# Substitutions in a nanobody directed at a FeoA-like protein

The target was a bacterial ferrous iron transporter FeoA-like domain-containing protein.

Target sequence: MQMTMDELTVGQKGAVKAINAPKQLKRRLMDMGFTKGVGVEVVKMAPMGDPMEVSLRGYHLCLRKAEARAIELR

Starting nanobody (VHH), numbered sequentially along the chain: EVQVVESGGGLVQPGGSLRLSCAASGFTSGNVTLYMAWYRQAPGNQHERVAIINTGGSTTYRDSVKGRFTISRDNAKNTGYLQMNSLKSEDTAVYYCATLEWEKETNELLDVYWGQGTQVTVSS

Backbone model:
Amino acid sequence: MQMTMDELTVGQKGAVKAINAPKQLKRRLMDMGFTKGVGVEVVKMAPMGDPMEVSLRGYHLCLRKAEARAIELR
Amino acid sequence: EVQVVESGGGLVQPGGSLRLSCAASGFTSGNVTLYMAWYRQAPGNQHERVAIINTGGSTTYRDSVKGRFTISRDNAKNTGYLQMNSLKSEDTAVYYCATLEWEKETNELLDVYWGQGTQVTVSS
Repeated sequence: MQMTMDELTVGQKGAVKAINAPKQLKRRLMDMGFTKGVGVEVVKMAPMGDPMEVSLRGYHLCLRKAEARAIELR
Repeated sequence: EVQVVESGGGLVQPGGSLRLSCAASGFTSGNVTLYMAWYRQAPGNQHERVAIINTGGSTTYRDSVKGRFTISRDNAKNTGYLQMNSLKSEDTAVYYCATLEWEKETNELLDVYWGQGTQVTVSS
């Protein structure tokens, strides 16, 4: 059982443990900065609940909930 | 040593009820907030969070269980409960208790402690 990033709400923070996704999505998420040990925070949620705006490595980016579910937290 | 142990699973007919318990021990005191949550996983499916409760008693439920399941906790005993009523065949799964440890001031997830799981089977 693993907690995943889509389960965080605004203001909650976590750290990346692993990416559980098909090869292309995994590579893209890692290129975006989601690597083992990286701190992440949910900054905003879109009014419809997707996408979520997240912070990592000192910058913000938008992440769809389906993508966030691939990001396992420790 | 932190331990999280579930109990209360079993076989029940549709429409029946079960109460799951989650005993948590071995946590060190400190500047942390503890959430307790129940997850479930059916064969061939990804796991899903069913319910979560913070130390102040605020709860959130998965839509498919709202009105049927109730999460509660006894902070003095470090014990959480999931009362499951009006059970359906689609509720059949292994249910896992999780204790989520958050840093109070930073709201940072520090650790998640998982139980071994307890089987709930709703026969149709």

All structures and changes in binding described here were predicted by computation, not measured.

## W102L

Adding W102L to the binder was predicted to weaken binding. The substitution replaced a large aromatic side chain in CDR3 with a smaller aliphatic one. Neither version could be placed reliably on the target, so contacts could not explain the difference. The starting sequence remained the working design.

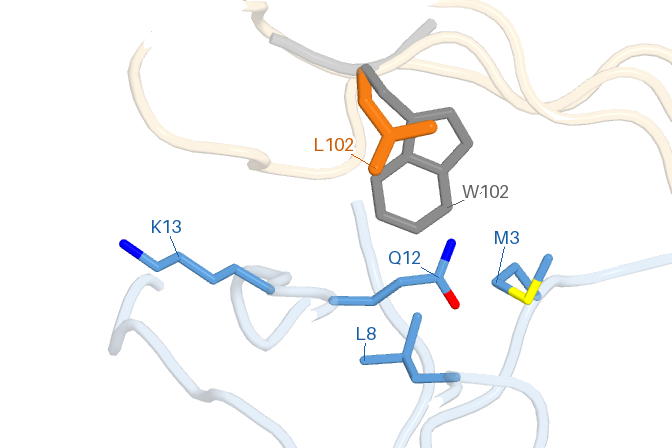
W102L, with the old side chain in gray, the new one in orange, and target Met3, Leu8, Gln12 and Lys13 in blue. Here and below, any dashes link polar atoms that lie close in one sampled model; some don't hold up in repeat predictions, and the text doesn't count them.

## T106A

For T106A, predicted binding worsened. This CDR3 position lost its hydroxyl group and β-branching, but with no dependable model of either complex, the cause was unresolved. Thr106 was kept.

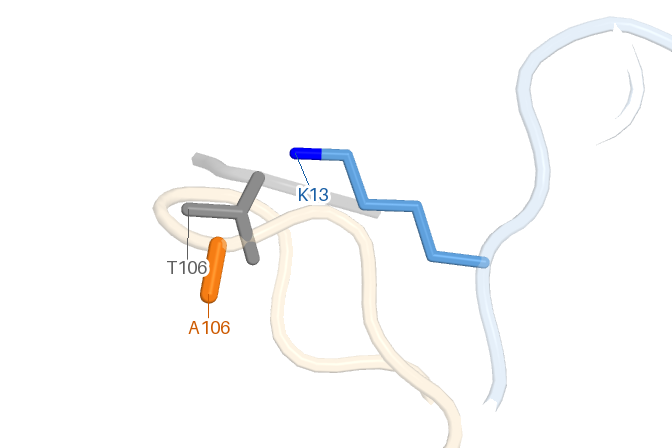
T106A beside target Lys13.

## S29F

When S29F was introduced into the working design, predicted binding improved. The nanobody now adopted a credible pose, although Phe29, in CDR1, made no consistent contact with the target. The benefit may have been indirect, perhaps through loop conformation. S29F was carried forward.

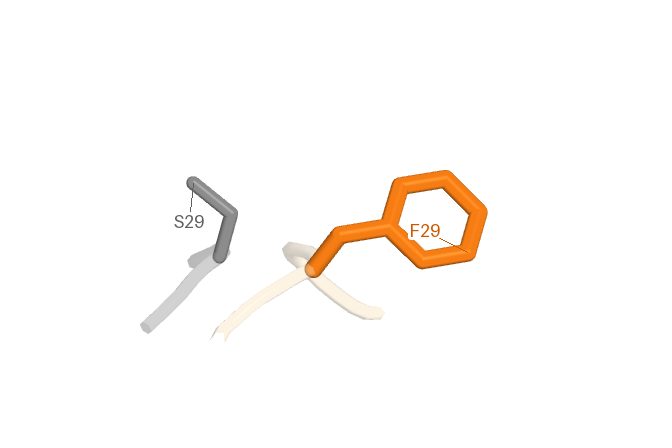
S29F, with no target residue near enough to be drawn.

## L109M

L109M was expected to make binding much weaker. Leu109, in CDR3, rested against target Met3 and Leu73 and formed a main-chain hydrogen bond with the backbone of target Lys13. With methionine, no reliable pose remained. Both side chains are hydrophobic, which suggested that leucine's compact, branched shape mattered. Leu109 stayed.

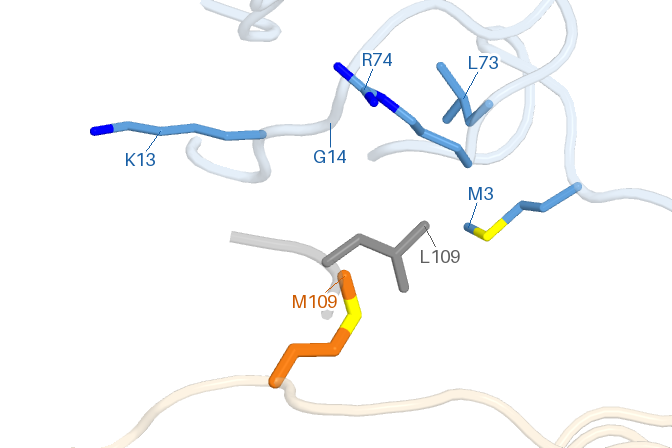
L109M laid onto the earlier design's pose, with target Met3, Lys13 and Leu73.

## W102Q

The predicted consequence of W102Q was a large loss of binding. In the working design, Trp102 lay against target Met3, Leu8 and Gln12, whereas the glutamine variant had no well-defined placement. A polar amide probably could not replace the broad indole ring on this largely nonpolar patch, and the substitution was dropped.

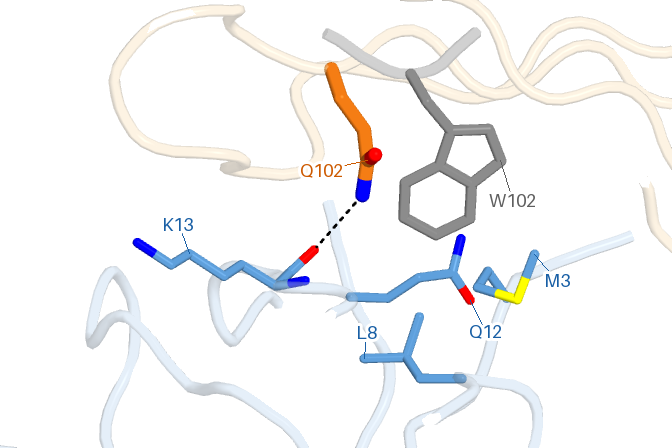
W102Q with target Met3, Leu8, Gln12 and Lys13.

## L109E

When L109E was introduced, modelled binding declined sharply. As with methionine, the nanobody lost its defined pose. Bringing a carboxylate up to target Met3 and Leu73 would probably cost both hydrophobic packing and the hydration of the charge. Leucine was again retained.

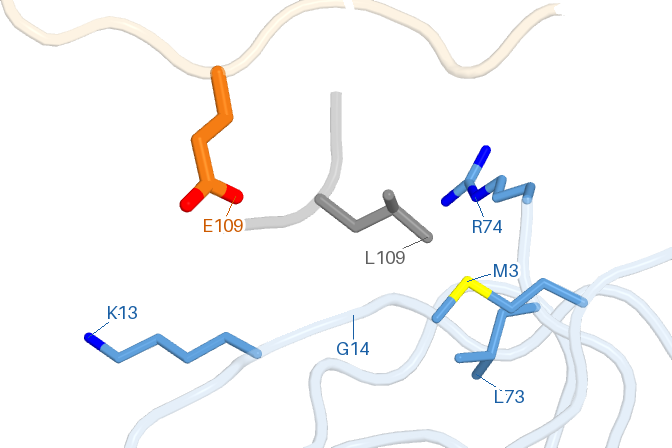
L109E superimposed on the earlier design's pose, with target Met3, Lys13 and Leu73.

## E108W

Adding E108W was predicted to tighten binding. Glu108, in CDR3, had only grazed target Lys13, whereas Trp108 lay across target Lys13, Gly14 and Gly39. The backbone of binder Thr106 also gained a hydrogen bond to that lysine. Glycines leave the main chain accessible and lysine has a long aliphatic stem, so together they plausibly offered a good seat for a flat ring. E108W joined S29F in the working design.

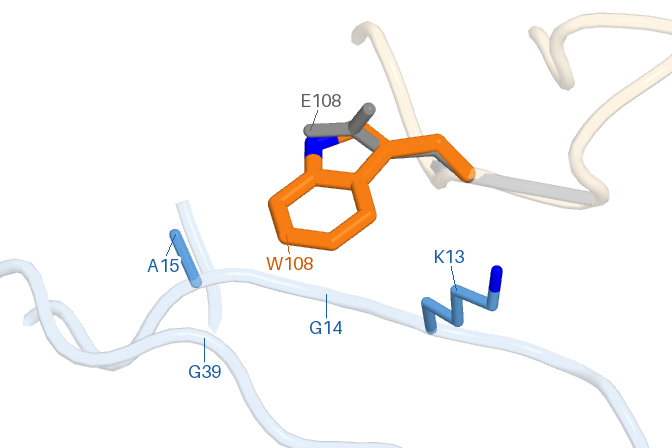
E108W with target Lys13, Gly14, Ala15 and Gly39.

## N107P

For N107P, computed binding worsened greatly. Asn107, in CDR3, shared a backbone-to-backbone hydrogen bond with target Lys13, and the proline variant could not be positioned with confidence. Proline lacks an amide hydrogen and restricts the main chain, either of which could have disrupted this pairing. It was not adopted.

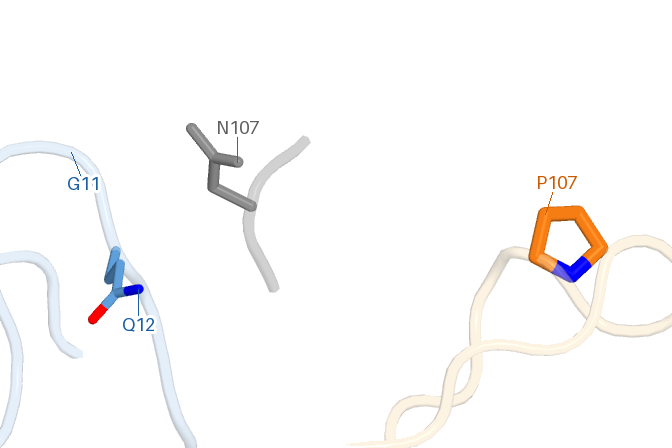
N107P laid onto the earlier design's pose, with target Gly11 and Gln12.

## L100Y

With L100Y in the working design, predicted binding fell steeply. Both leucine and tyrosine at this CDR3 position contacted target Met3, and binder Asn107 even gained packing against target Gly11 and Gln12 and a hydrogen bond to the Gly11 backbone. The contacts did not account for the loss, though the larger, more polar ring may have fitted poorly. Leu100 was kept.

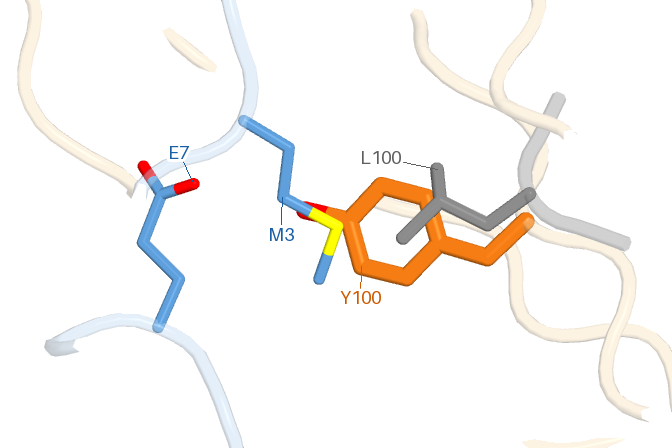
L100Y with target Met3 and Glu7.

## Y35L

Y35L was expected to weaken binding substantially. Tyr35, in CDR1, brushed target Gln12, while leucine made no persistent contact. Elsewhere, binder Asn107 gained a hydrogen bond to the target Gly11 backbone and contact with Gln12, and binder Trp108 reached target Ala15. Losing so light a contact hardly explained the outcome, so the tyrosine may have supported the nanobody's own loops. It was retained.

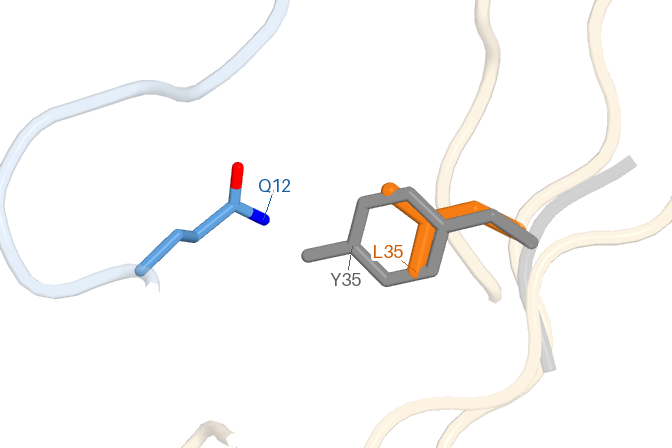
Y35L beside target Gln12.

## N107S

For N107S, predicted binding held about level. Serine preserved the main-chain hydrogen bond with target Lys13. Together with the proline trial, this suggested that backbone geometry mattered more here than the asparagine side chain. The working design kept Asn107.

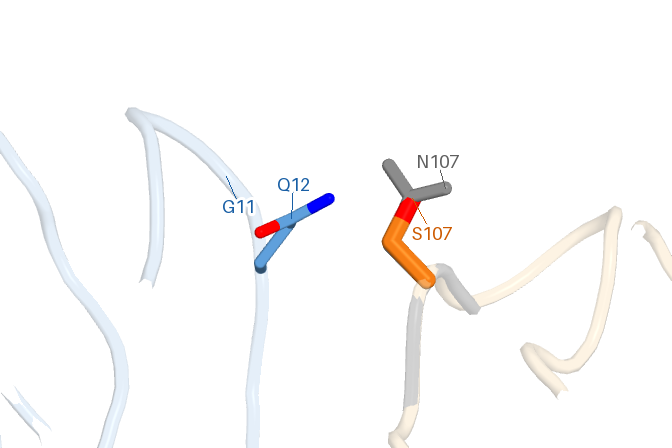
N107S with target Gly11 and Gln12.

## W108N

When W108N was introduced, modelled binding declined markedly. Asparagine still touched target Lys13 but no longer covered Gly14 or Gly39, and the hydrogen bond from the binder Thr106 backbone disappeared. Binder Asn107 gained a hydrogen bond to target Gly11 and packing against Gly11 and Gln12, apparently without compensating. As with the original glutamate, a smaller polar residue seemed a poor match for this surface, and Trp108 stayed.

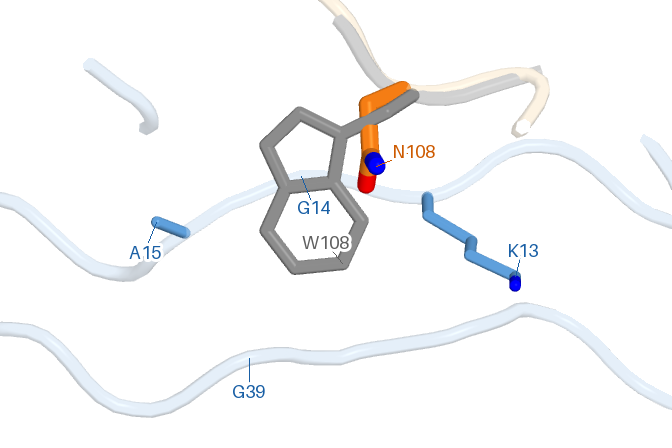
W108N with target Lys13, Gly14, Ala15 and Gly39.

## W102L on S29F+E108W

Adding W102L to the current working design was predicted to make binding far weaker. This time the parent had a defined pose, with Trp102 against target Met3, Leu8 and Gln12, and the leucine variant lost it. Hydrophobicity alone thus appeared insufficient here, and tryptophan was kept.

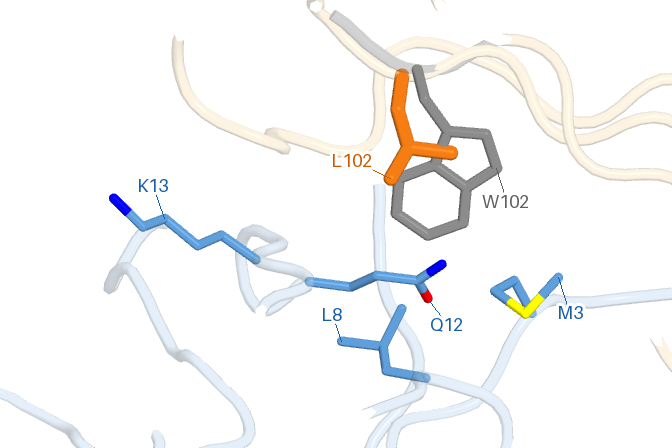
W102L with target Met3, Leu8, Gln12 and Lys13.

## L110D

The computed consequence of L110D was much poorer binding. Leu110, in CDR3, hydrogen-bonded to target Arg74 through its backbone. Although aspartate could in principle have paired with that arginine, the variant had no trustworthy pose. The leucine side chain may have helped to shape the loop, and it was retained.

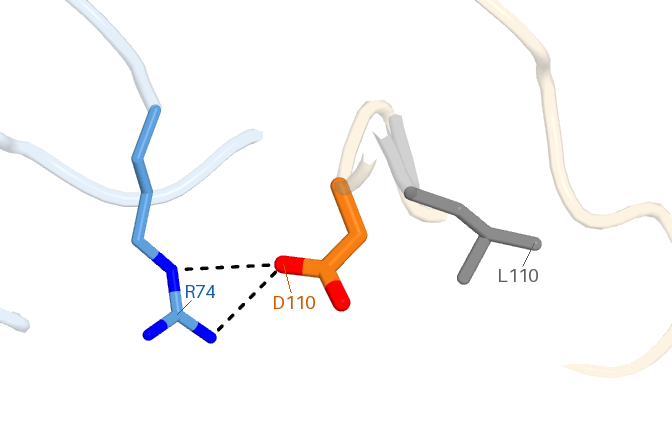
L110D beside target Arg74.

## D111N

When D111N was introduced, predicted binding improved. Asp111, in CDR3, had formed a salt bridge with target Arg74, whereas asparagine made no stable contact, so the contacts did not explain the gain. An exposed salt bridge can contribute little, and removing the charge may have lowered a desolvation cost or favored the bound loop conformation. D111N was carried forward.

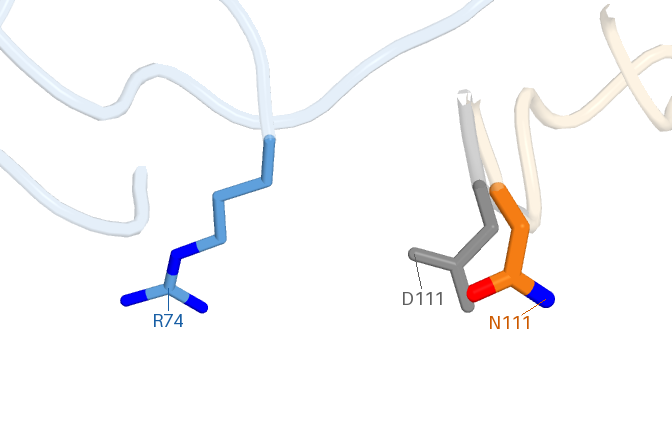
D111N beside target Arg74.

## W102F

W102F was expected to weaken binding. Phenylalanine maintained contact with target Leu8 and Gln12 but lost Met3. Unlike glutamine and leucine, it preserved a defined pose, suggesting that an aromatic ring met part of the requirement and that the larger indole was needed to span the patch. Trp102 remained.

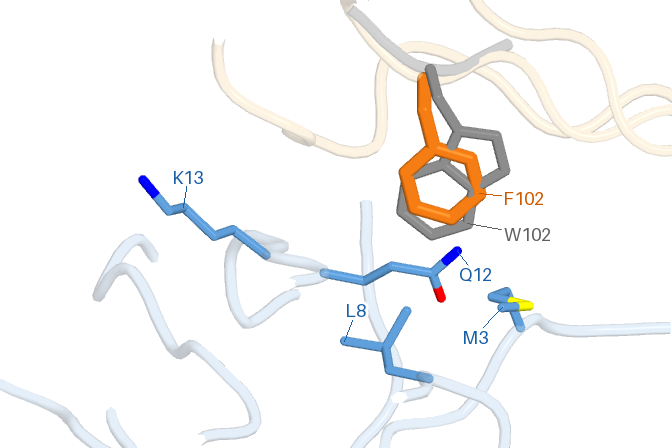
W102F with target Met3, Leu8, Gln12 and Lys13.

## S29F+E108W+D111N

The best design carried S29F+E108W+D111N. It was predicted to bind far better than the starting nanobody, and its interface was modelled with moderate confidence.

Final sequence: EVQVVESGGGLVQPGGSLRLSCAASGFTFGNVTLYMAWYRQAPGNQHERVAIINTGGSTTYRDSVKGRFTISRDNAKNTGYLQMNSLKSEDTAVYYCATLEWEKETNWLLNVYWGQGTQVTVSS

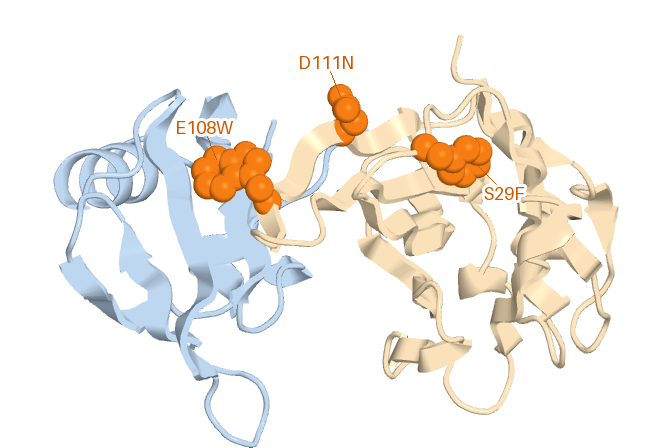
The final complex, with the target in pale blue, the binder in pale orange and the side chains that differ from the start as orange spheres.

## What the predictions favored

The predictions favored a CDR3 that combined hydrophobic packing with backbone hydrogen bonds. Tryptophan was preferred at binder position 102, spanning target Met3, Leu8 and Gln12, and at 108, covering target Lys13, Gly14, Ala15 and Gly39 in the final model. Leucine was preferred at binder positions 100 and 109, which joined Val112 around target Met3. The main chain of binder residues 106, 107 and 109 bonded to target Lys13, with asparagine or serine acceptable at 107.

Framework residues completed the modelled interface, although none was varied. Binder Tyr39 and Arg49 hydrogen-bonded to target Glu7, and binder Gln46 and His47 to target Arg69. Binder Tyr39, His47, Tyr96 and Trp114 gathered around target Met1.

Among binder positions with little or no target contact, the predictions favored Phe29, Tyr35 and a neutral Asn111. They argued against smaller side chains at 102 or 108, methionine or glutamate at 109, tyrosine at 100, proline at 107 and aspartate at 110. Added contacts or a salt bridge did not by themselves signal better predicted binding.